User: The target is a type II toxin-antitoxin system HigB family toxin from Cyanophyceae.

Target sequence: MLLWYERTTENDFAGLTEVRQVFPSTDGVGNFVVFNIGGNKYRLITYIDWAAQFVFIRAVLTHAEYDKEAWKNDDWYQSS

Starting antibody Fv, numbered sequentially along each chain: VH: EVQLVESGGGLVQPGGSLRLSCAASGFTLSLYQMHWVRQSPGKGLEWVARIVPLFGVTRYADSVKGRFTISADTSKNTAYLQMNSLRAEDTAIYYCSRGKGVADAALDYWGQGTLVTVSS VL: DIQMTQSPILLSASVGDRVTITCRASQDVRRSVAWYQQRTNGSPRLLIYSASFLQSGVPSRFSGSRSGTDFTLTISSLQPEDEADYYCQQDRSSPLTFGAGTKVEIK

Computed backbone of the complex, before any changes:
Amino acid sequence: MLLWYERTTENDFAGLTEVRQVFPSTDGVGNFVVFNIGGNKYRLITYIDWAAQFVFIRAVLTHAEYDKEAWKNDDWYQSS
Amino acid sequence: EVQLVESGGGLVQPGGSLRLSCAASGFTLSLYQMHWVRQSPGKGLEWVARIVPLFGVTRYADSVKGRFTISADTSKNTAYLQMNSLRAEDTAIYYCSRGKGVADAALDYWGQGTLVTVSS
Amino acid sequence: DIQMTQSPILLSASVGDRVTITCRASQDVRRSVAWYQQRTNGSPRLLIYSASFLQSGVPSRFSGSRSGTDFTLTISSLQPEDEADYYCQQDRSSPLTFGAGTKVEIK
């Protein structure tokens, strides 16, 4: 958890490719960026404004909660 | 709608203590940076402390280190500022505010403020 | 600590005028500067973040720009409701620091 915060605050990411150089297991799902954190114990659901360089945490989920896909009901989520 | 409501300000003698509360609604407080910023005629706006509850990160201005403690109770969606060993120069309006992004401290929502007066 | 030197301290202008407020950082802050409006008896309100991005709900007459360590807030056509204090703030380095403020008055 803390390492993700530190790496994220230290970097300016232009896009998902740059994010994956620091966090190789990162997934793009629609307009969200999903991180594996805590040794793959949690999924961190985020929205990233690439132009402004802001990262917004939308949810922190267990693997089981992530698989239910209820997080796709977030008003910010767009599938494509 | 996002709202932040401060409470707990008042008149206190030097050396005394106060605890400020910041009740948040319209968002999950633990997912954001939460800040205390104070304002006085002599010093203008002065950042005091921040907490990022999800990551357990706290930071303090040098002027308050060792005397003030920022904390959060996620079950109440509330942040706190415990102020000990208060001094006259701590007199100010105290605002809580929310960081716009998790990594940046552009403060996009502010409470109404609560006045703390430290005077004998 | 990074100092944010804001000028002018006081600005008197007429409705419709173009208003420019400047803020200089004492060291490189990249684009990590925000601008706030505070009306009398009100709380600060975020106008601009990341030097030049307009916060949602803020009128488009407000804009921000950066040249090195110099940052500018511009009001393209001053309105009566824009009478307020304005503050810059950097968040590149802890502690977060604010400018001393600019009071904008309508003549």

All structures and outcomes here are computed, and none has been confirmed by experiment.

Heavy-chain Phe55 packs against target Met1, Trp4, Tyr5 and Ile57, and heavy-chain Ala103 against target Thr9. Does F55D/A103L strengthen or weaken the complex?

Expert: It is predicted to weaken it greatly, leaving no reliable pose. Putting a charge in a hydrophobic patch is probably costly, though Leu103 may contribute.

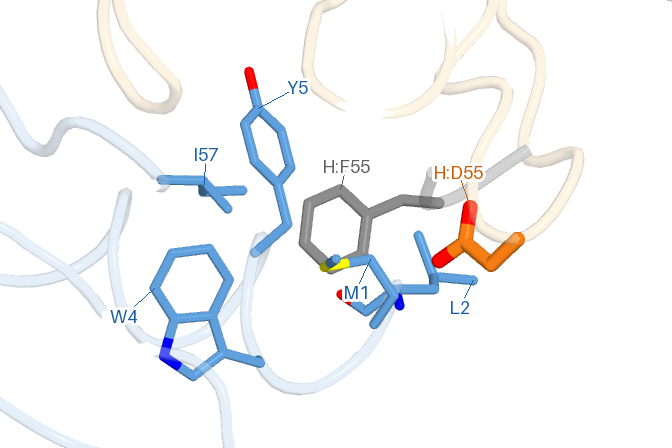
Heavy-chain F55D near target Met1, Trp4, Tyr5 and Ile57, with the old side chain gray, the new one orange and the target blue. Throughout, dashed lines are the polar contacts of just the one model drawn; the text follows the consensus of the predictions, so the two can differ.

User: Could heavy-chain A103T alone, at that contact with target Thr9, cost the binder some grip?

Expert: No, the predicted grip tightens. Thr103 reaches target Tyr5, Thr8 and Thr9, probably filling space along this helix that alanine leaves empty. This becomes the baseline.

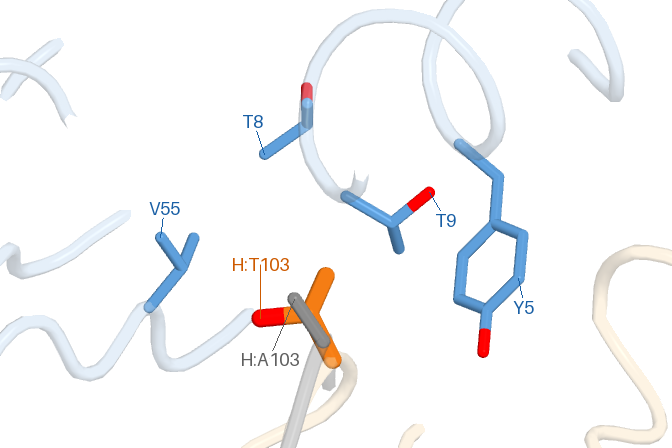
Heavy-chain A103T beside target Tyr5, Thr8, Thr9 and Val55.

User: Heavy-chain Leu31 touches target Ile57, heavy-chain Val102 touches target Trp4, Val55 and Ile57, and light-chain Ser50 hydrogen-bonds to the target's Ala52 backbone. Say whether heavy-chain L31R/V102W with light-chain S50K raises binding.

Expert: It doesn't; predicted binding falls sharply. Arg31 bonds to the backbone of target Arg58 but brings like charges together, and Lys50 loses serine's hydrogen bond. Trp102 keeps valine's contacts yet may crowd its neighbors. Any of these could be responsible.

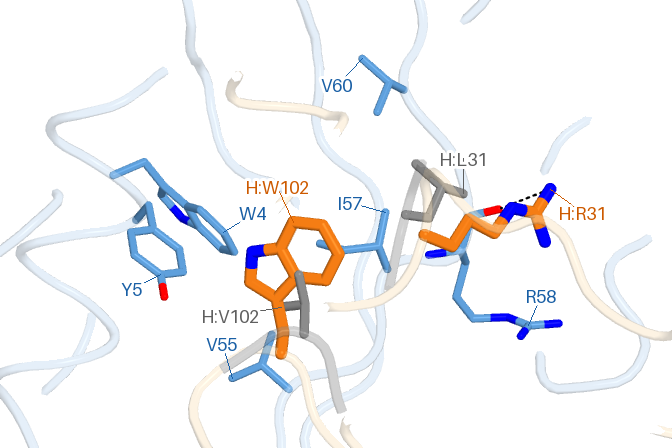
Heavy-chain V102W and L31R with target Trp4, Tyr5, Val55, Ile57, Arg58 and Val60.

User: Heavy-chain Thr103 meets target Tyr5, Thr8 and Thr9, while light-chain Phe53 rests on target Ala51 and Ala52. Would heavy-chain T103S with light-chain F53Y disrupt binding?

Expert: Yes, modelled binding suffers. Tyr53 adds a hydrogen bond to the Ala51 backbone, but Ser103 touches only Thr9, and heavy-chain Gln33 loses its bond to target Tyr5. Threonine's methyl group may be missed.

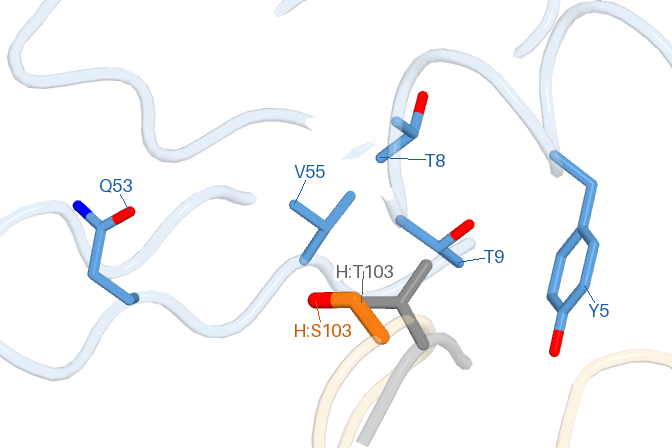
Heavy-chain T103S with target Tyr5, Thr8, Thr9, Gln53 and Val55.

User: Heavy-chain Lys100 lies against target Phe54 and Phe56. Any binding benefit from K100R?

Expert: None. It's a predicted liability here. Arg100 retains only the Phe54 contact, so it seems to lose packing without finding a partner for its charge.

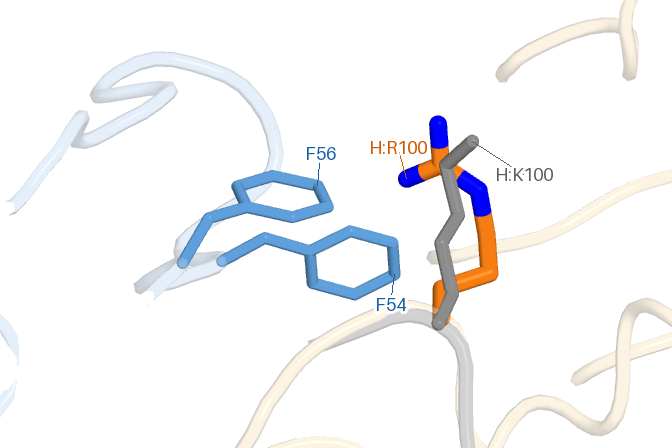
Heavy-chain K100R beside target Phe54 and Phe56.

User: Heavy-chain Leu31 contacts target Ile57, and heavy-chain Asp104 contacts target Phe54. Does L31Y/D104R strengthen or weaken the complex?

Expert: It strengthens the predicted complex considerably and becomes the baseline. Tyr31 spreads along the target strand from Ile57 to Val60 and hydrogen-bonds to the Val60 backbone. Arg104 stays on Phe54 while donating hydrogen bonds to the backbone of target Ala52 and Gln53. Both plausibly help through their longer reach.

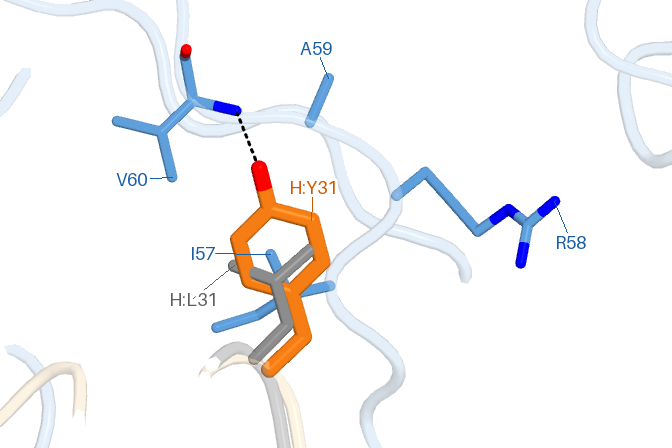
Heavy-chain L31Y with target Ile57, Arg58, Ala59 and Val60.

User: Heavy-chain Lys100 still sits on target Phe54 and Phe56, while heavy-chain Thr58 and light-chain Ser94 make no lasting contact. Could heavy-chain T58I/K100R with light-chain S94L cost some grip?

Expert: No, the modelled grip tightens, and all three changes join the baseline. This time Arg100 keeps both rings and forms a salt bridge with target Asp49. Ile58 and Leu94 stay off the target. Since K100R alone fared worse earlier, its value may depend on its surroundings, and the gain can't be assigned to one change.

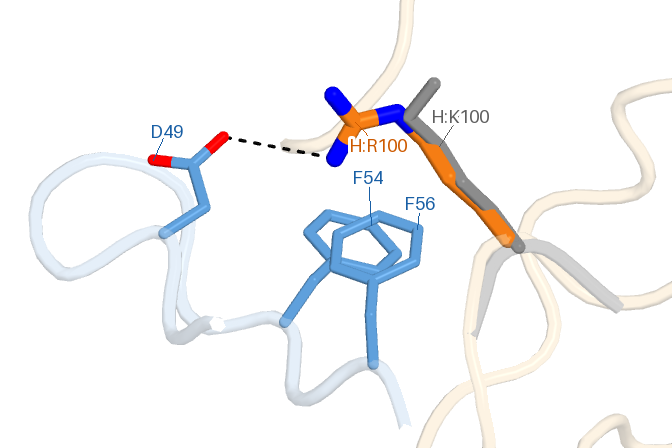
Heavy-chain K100R with target Asp49, Phe54 and Phe56.

User: In the heavy chain, Tyr31 covers target Ile57 to Val60, Phe55 covers target Met1, Trp4, Tyr5 and Ile57, and Gly101 grazes target Val55 and Phe56. Say whether Y31H/F55E/G101T raises binding.

Expert: It doesn't; predicted binding drops steeply, with no dependable pose. Both variants with an acid at heavy-chain 55 end this way, suggesting that the patch needs a hydrophobic partner, although neither isolates that change.

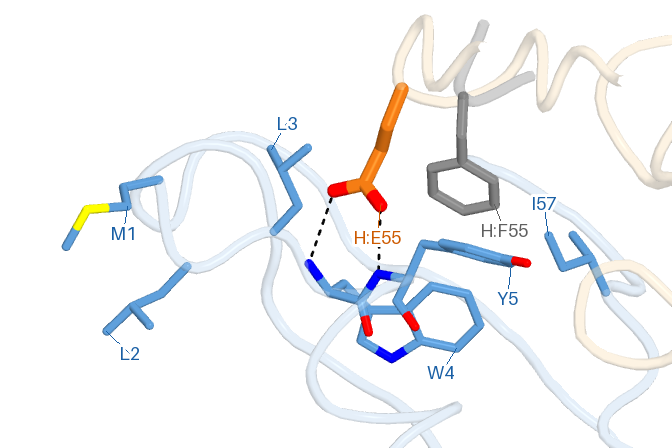
Heavy-chain F55E near target Met1 through Tyr5 and Ile57.

User: Heavy-chain Val57 touches target Tyr5. Heavy-chain Val102 packs on target Tyr5, Val55 and Ile57, and heavy-chain Thr103 now meets target Thr9 and Val55. Would V57A/V102I/T103V disrupt binding?

Expert: Yes, the prediction is for weaker binding. All three new residues keep the same partners, so the contacts explain little. Elsewhere, heavy-chain Tyr31 slips off target Arg58, and heavy-chain Phe55 trades target Ile57 for Leu2, hinting at a shifted fit.

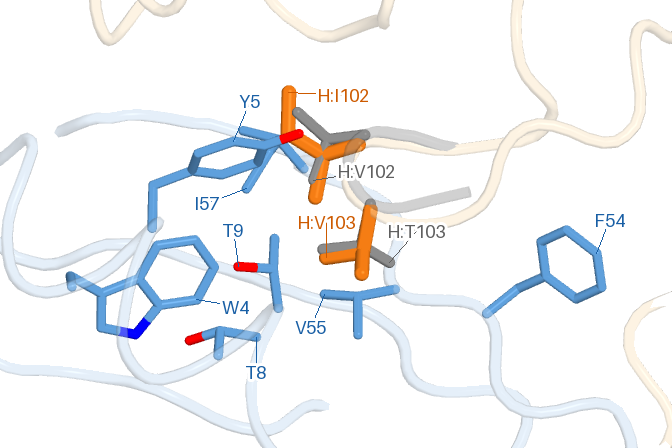
Heavy-chain V102I and T103V among target Trp4, Tyr5, Thr8, Thr9, Phe54, Val55 and Ile57.

User: Heavy-chain Arg104 bonds to the backbone of target Ala52 and Gln53, and light-chain Phe53 packs on target Ala51 and Ala52. Any benefit from heavy-chain R104S with light-chain F53S?

Expert: None, it's a computed liability. Ser104 touches target Phe54 but loses both hydrogen bonds, Ser53 loses steady contact, and the salt bridge to target Asp49 disappears. The serines are probably too short to hold this target loop.

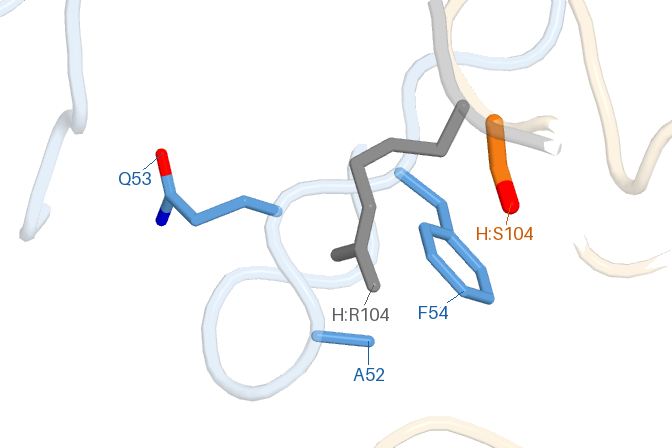
Heavy-chain R104S beside target Ala52, Gln53 and Phe54.

User: Heavy-chain Tyr31 spans target Ile57 to Val60, heavy-chain Gly101 skims target Val55 and Phe56, and light-chain Tyr49 packs on target Ala52 and Phe54. Does heavy-chain Y31F/G101T with light-chain Y49G strengthen or weaken the complex?

Expert: It weakens the modelled complex. Phe31 no longer reaches Val60, and Gly49 gives up tyrosine's contacts. Thr101 packs on target Phe54 through Phe56 but may displace neighboring Arg100, which loses target Asp49 and Phe56.

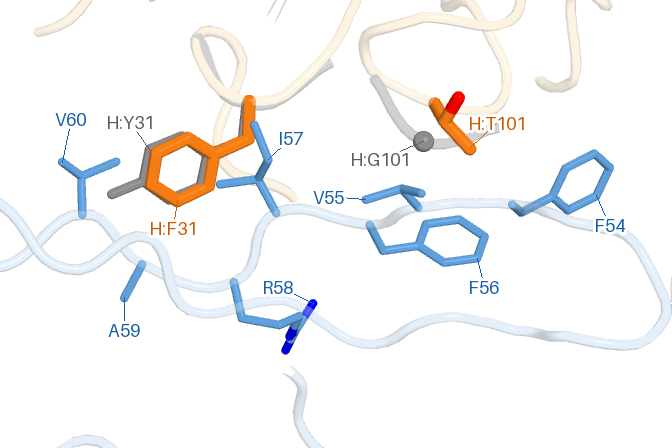
Heavy-chain Y31F and G101T along target Phe54 through Val60.

User: Heavy-chain Arg100 pairs with target Asp49 and lies on target Phe54 and Phe56. Light-chain Ser50 bonds to the target's Ala52 backbone. Could heavy-chain R100V with light-chain S50W cost some grip?

Expert: Yes, the predicted grip loosens. Val100 keeps both rings but cannot form the salt bridge. Trp50 bonds to the target's Ala51 backbone instead, and heavy-chain Arg104 loses its bond to Ala52. Lost charge pairing and added bulk could both matter.

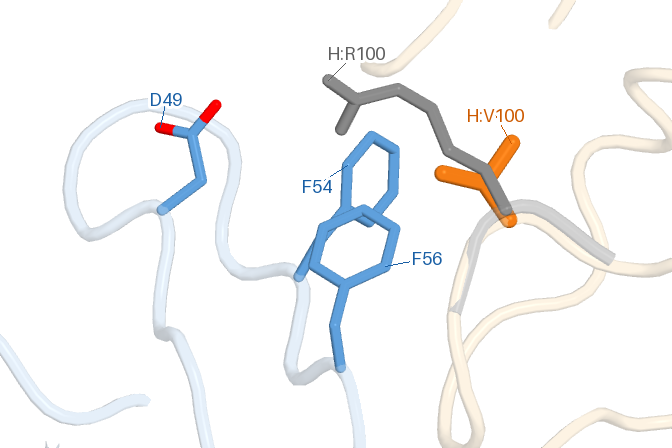
Heavy-chain R100V with target Asp49, Phe54 and Phe56.

User: Heavy-chain Val52 packs on target Tyr5, and light-chain Ser50 has that bond to target Ala52. Say whether heavy-chain V52Y with light-chain S50I raises binding.

Expert: It doesn't; computed binding is far lower. Ile50 touches target Ala52 and Phe54 but has no hydroxyl for the bond. Tyr52 still meets Tyr5, yet heavy-chain Gln33 and Val102 lose their hydrogen bonds to it, possibly through crowding. The Asp49 salt bridge also goes.

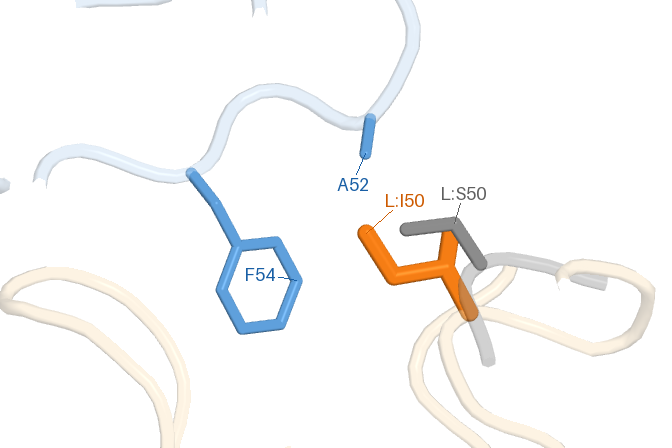
Light-chain S50I beside target Ala52 and Phe54.

User: Heavy-chain Thr103 sits against target Thr9 and Val55. Would T103F disrupt binding?

Expert: Yes, severely, in the prediction. Phe103 adds contacts with target Trp4, Tyr5 and Thr8, but heavy-chain Gln33 and Val102 both lose their hydrogen bonds to Tyr5. The ring appears too large for a space that suits threonine, so touching more residues doesn't help.

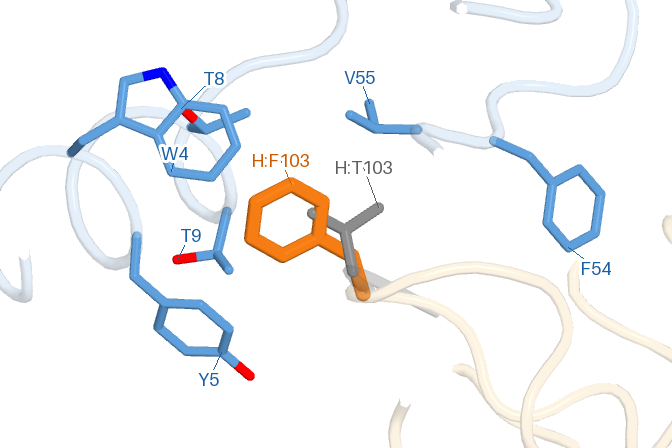
Heavy-chain T103F among target Trp4, Tyr5, Thr8, Thr9, Phe54 and Val55.

User: Heavy-chain Leu54 packs on target Ile57 and Val60, and heavy-chain Gly101 only brushes target Val55 and Phe56. Any benefit from L54V/G101V?

Expert: None. It's a large predicted liability. The shorter Val54 hardly reaches the target. Val101 packs on target Phe54 through Phe56, but the Asp49 salt bridge is lost, as with Thr101, and so are the contacts of heavy-chain Gln33 and Val52 with target Tyr5. A side chain at 101 may push the loop out of place.

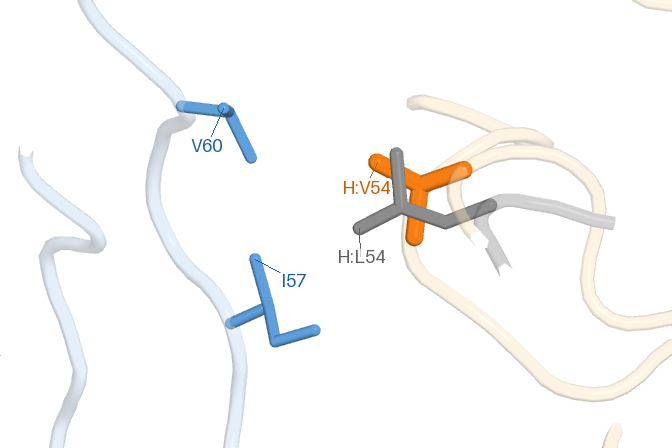
Heavy-chain L54V beside target Ile57 and Val60.

User: Which design comes out best, and what does this target want from a binder?

Expert: The best carries heavy-chain L31Y/T58I/K100R/A103T/D104R and light-chain S94L. It has a confidently modelled interface and is predicted to bind far better than the start.

Its sequence: VH: EVQLVESGGGLVQPGGSLRLSCAASGFTLSYYQMHWVRQSPGKGLEWVARIVPLFGVIRYADSVKGRFTISADTSKNTAYLQMNSLRAEDTAIYYCSRGRGVTRAALDYWGQGTLVTVSS VL: DIQMTQSPILLSASVGDRVTITCRASQDVRRSVAWYQQRTNGSPRLLIYSASFLQSGVPSRFSGSRSGTDFTLTISSLQPEDEADYYCQQDRSLPLTFGAGTKVEIK

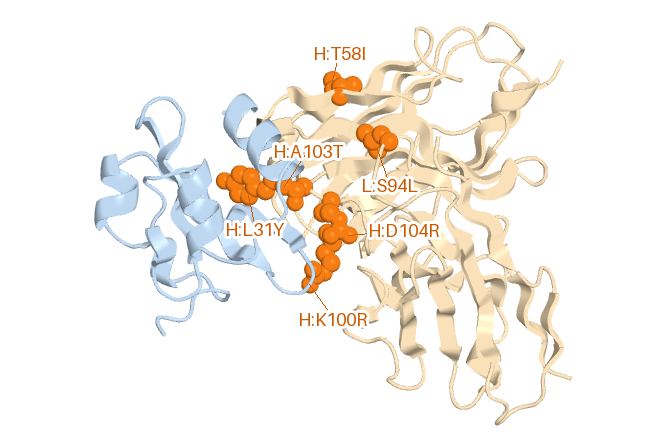
The whole final complex, with the target pale blue, the binder pale orange and side chains that differ from the start as orange spheres.

The predictions favor hydrophobic cover for the target's first helix and the strand around Ile57, supplied by heavy-chain Val52, Leu54, Phe55, Val57 and Val102, with Tyr31 extending to target Val60. They also favor keeping the hydrogen bonds from heavy-chain Gln33 to target Tyr5 and from the Val102 backbone to target Tyr5 and Val55. Heavy-chain 103 does best with threonine's modest size.

Around target Asp49 to Phe56, they favor long, positive side chains at heavy-chain 100 and 104, with Arg100 useful only in some settings. In the light chain, they favor aromatic rings at 49 and 53 and a small hydrogen-bonding serine at 50, while Arg30 pairs with target Asp12.

The clearest thing to avoid is a large ring at heavy-chain 103. Variants with several changes also argue against acids at heavy-chain 55, positive charge at heavy-chain 31 beside target Arg58, shortening heavy-chain Leu54, and added bulk at heavy-chain 52, 101 or 102 or light-chain 50.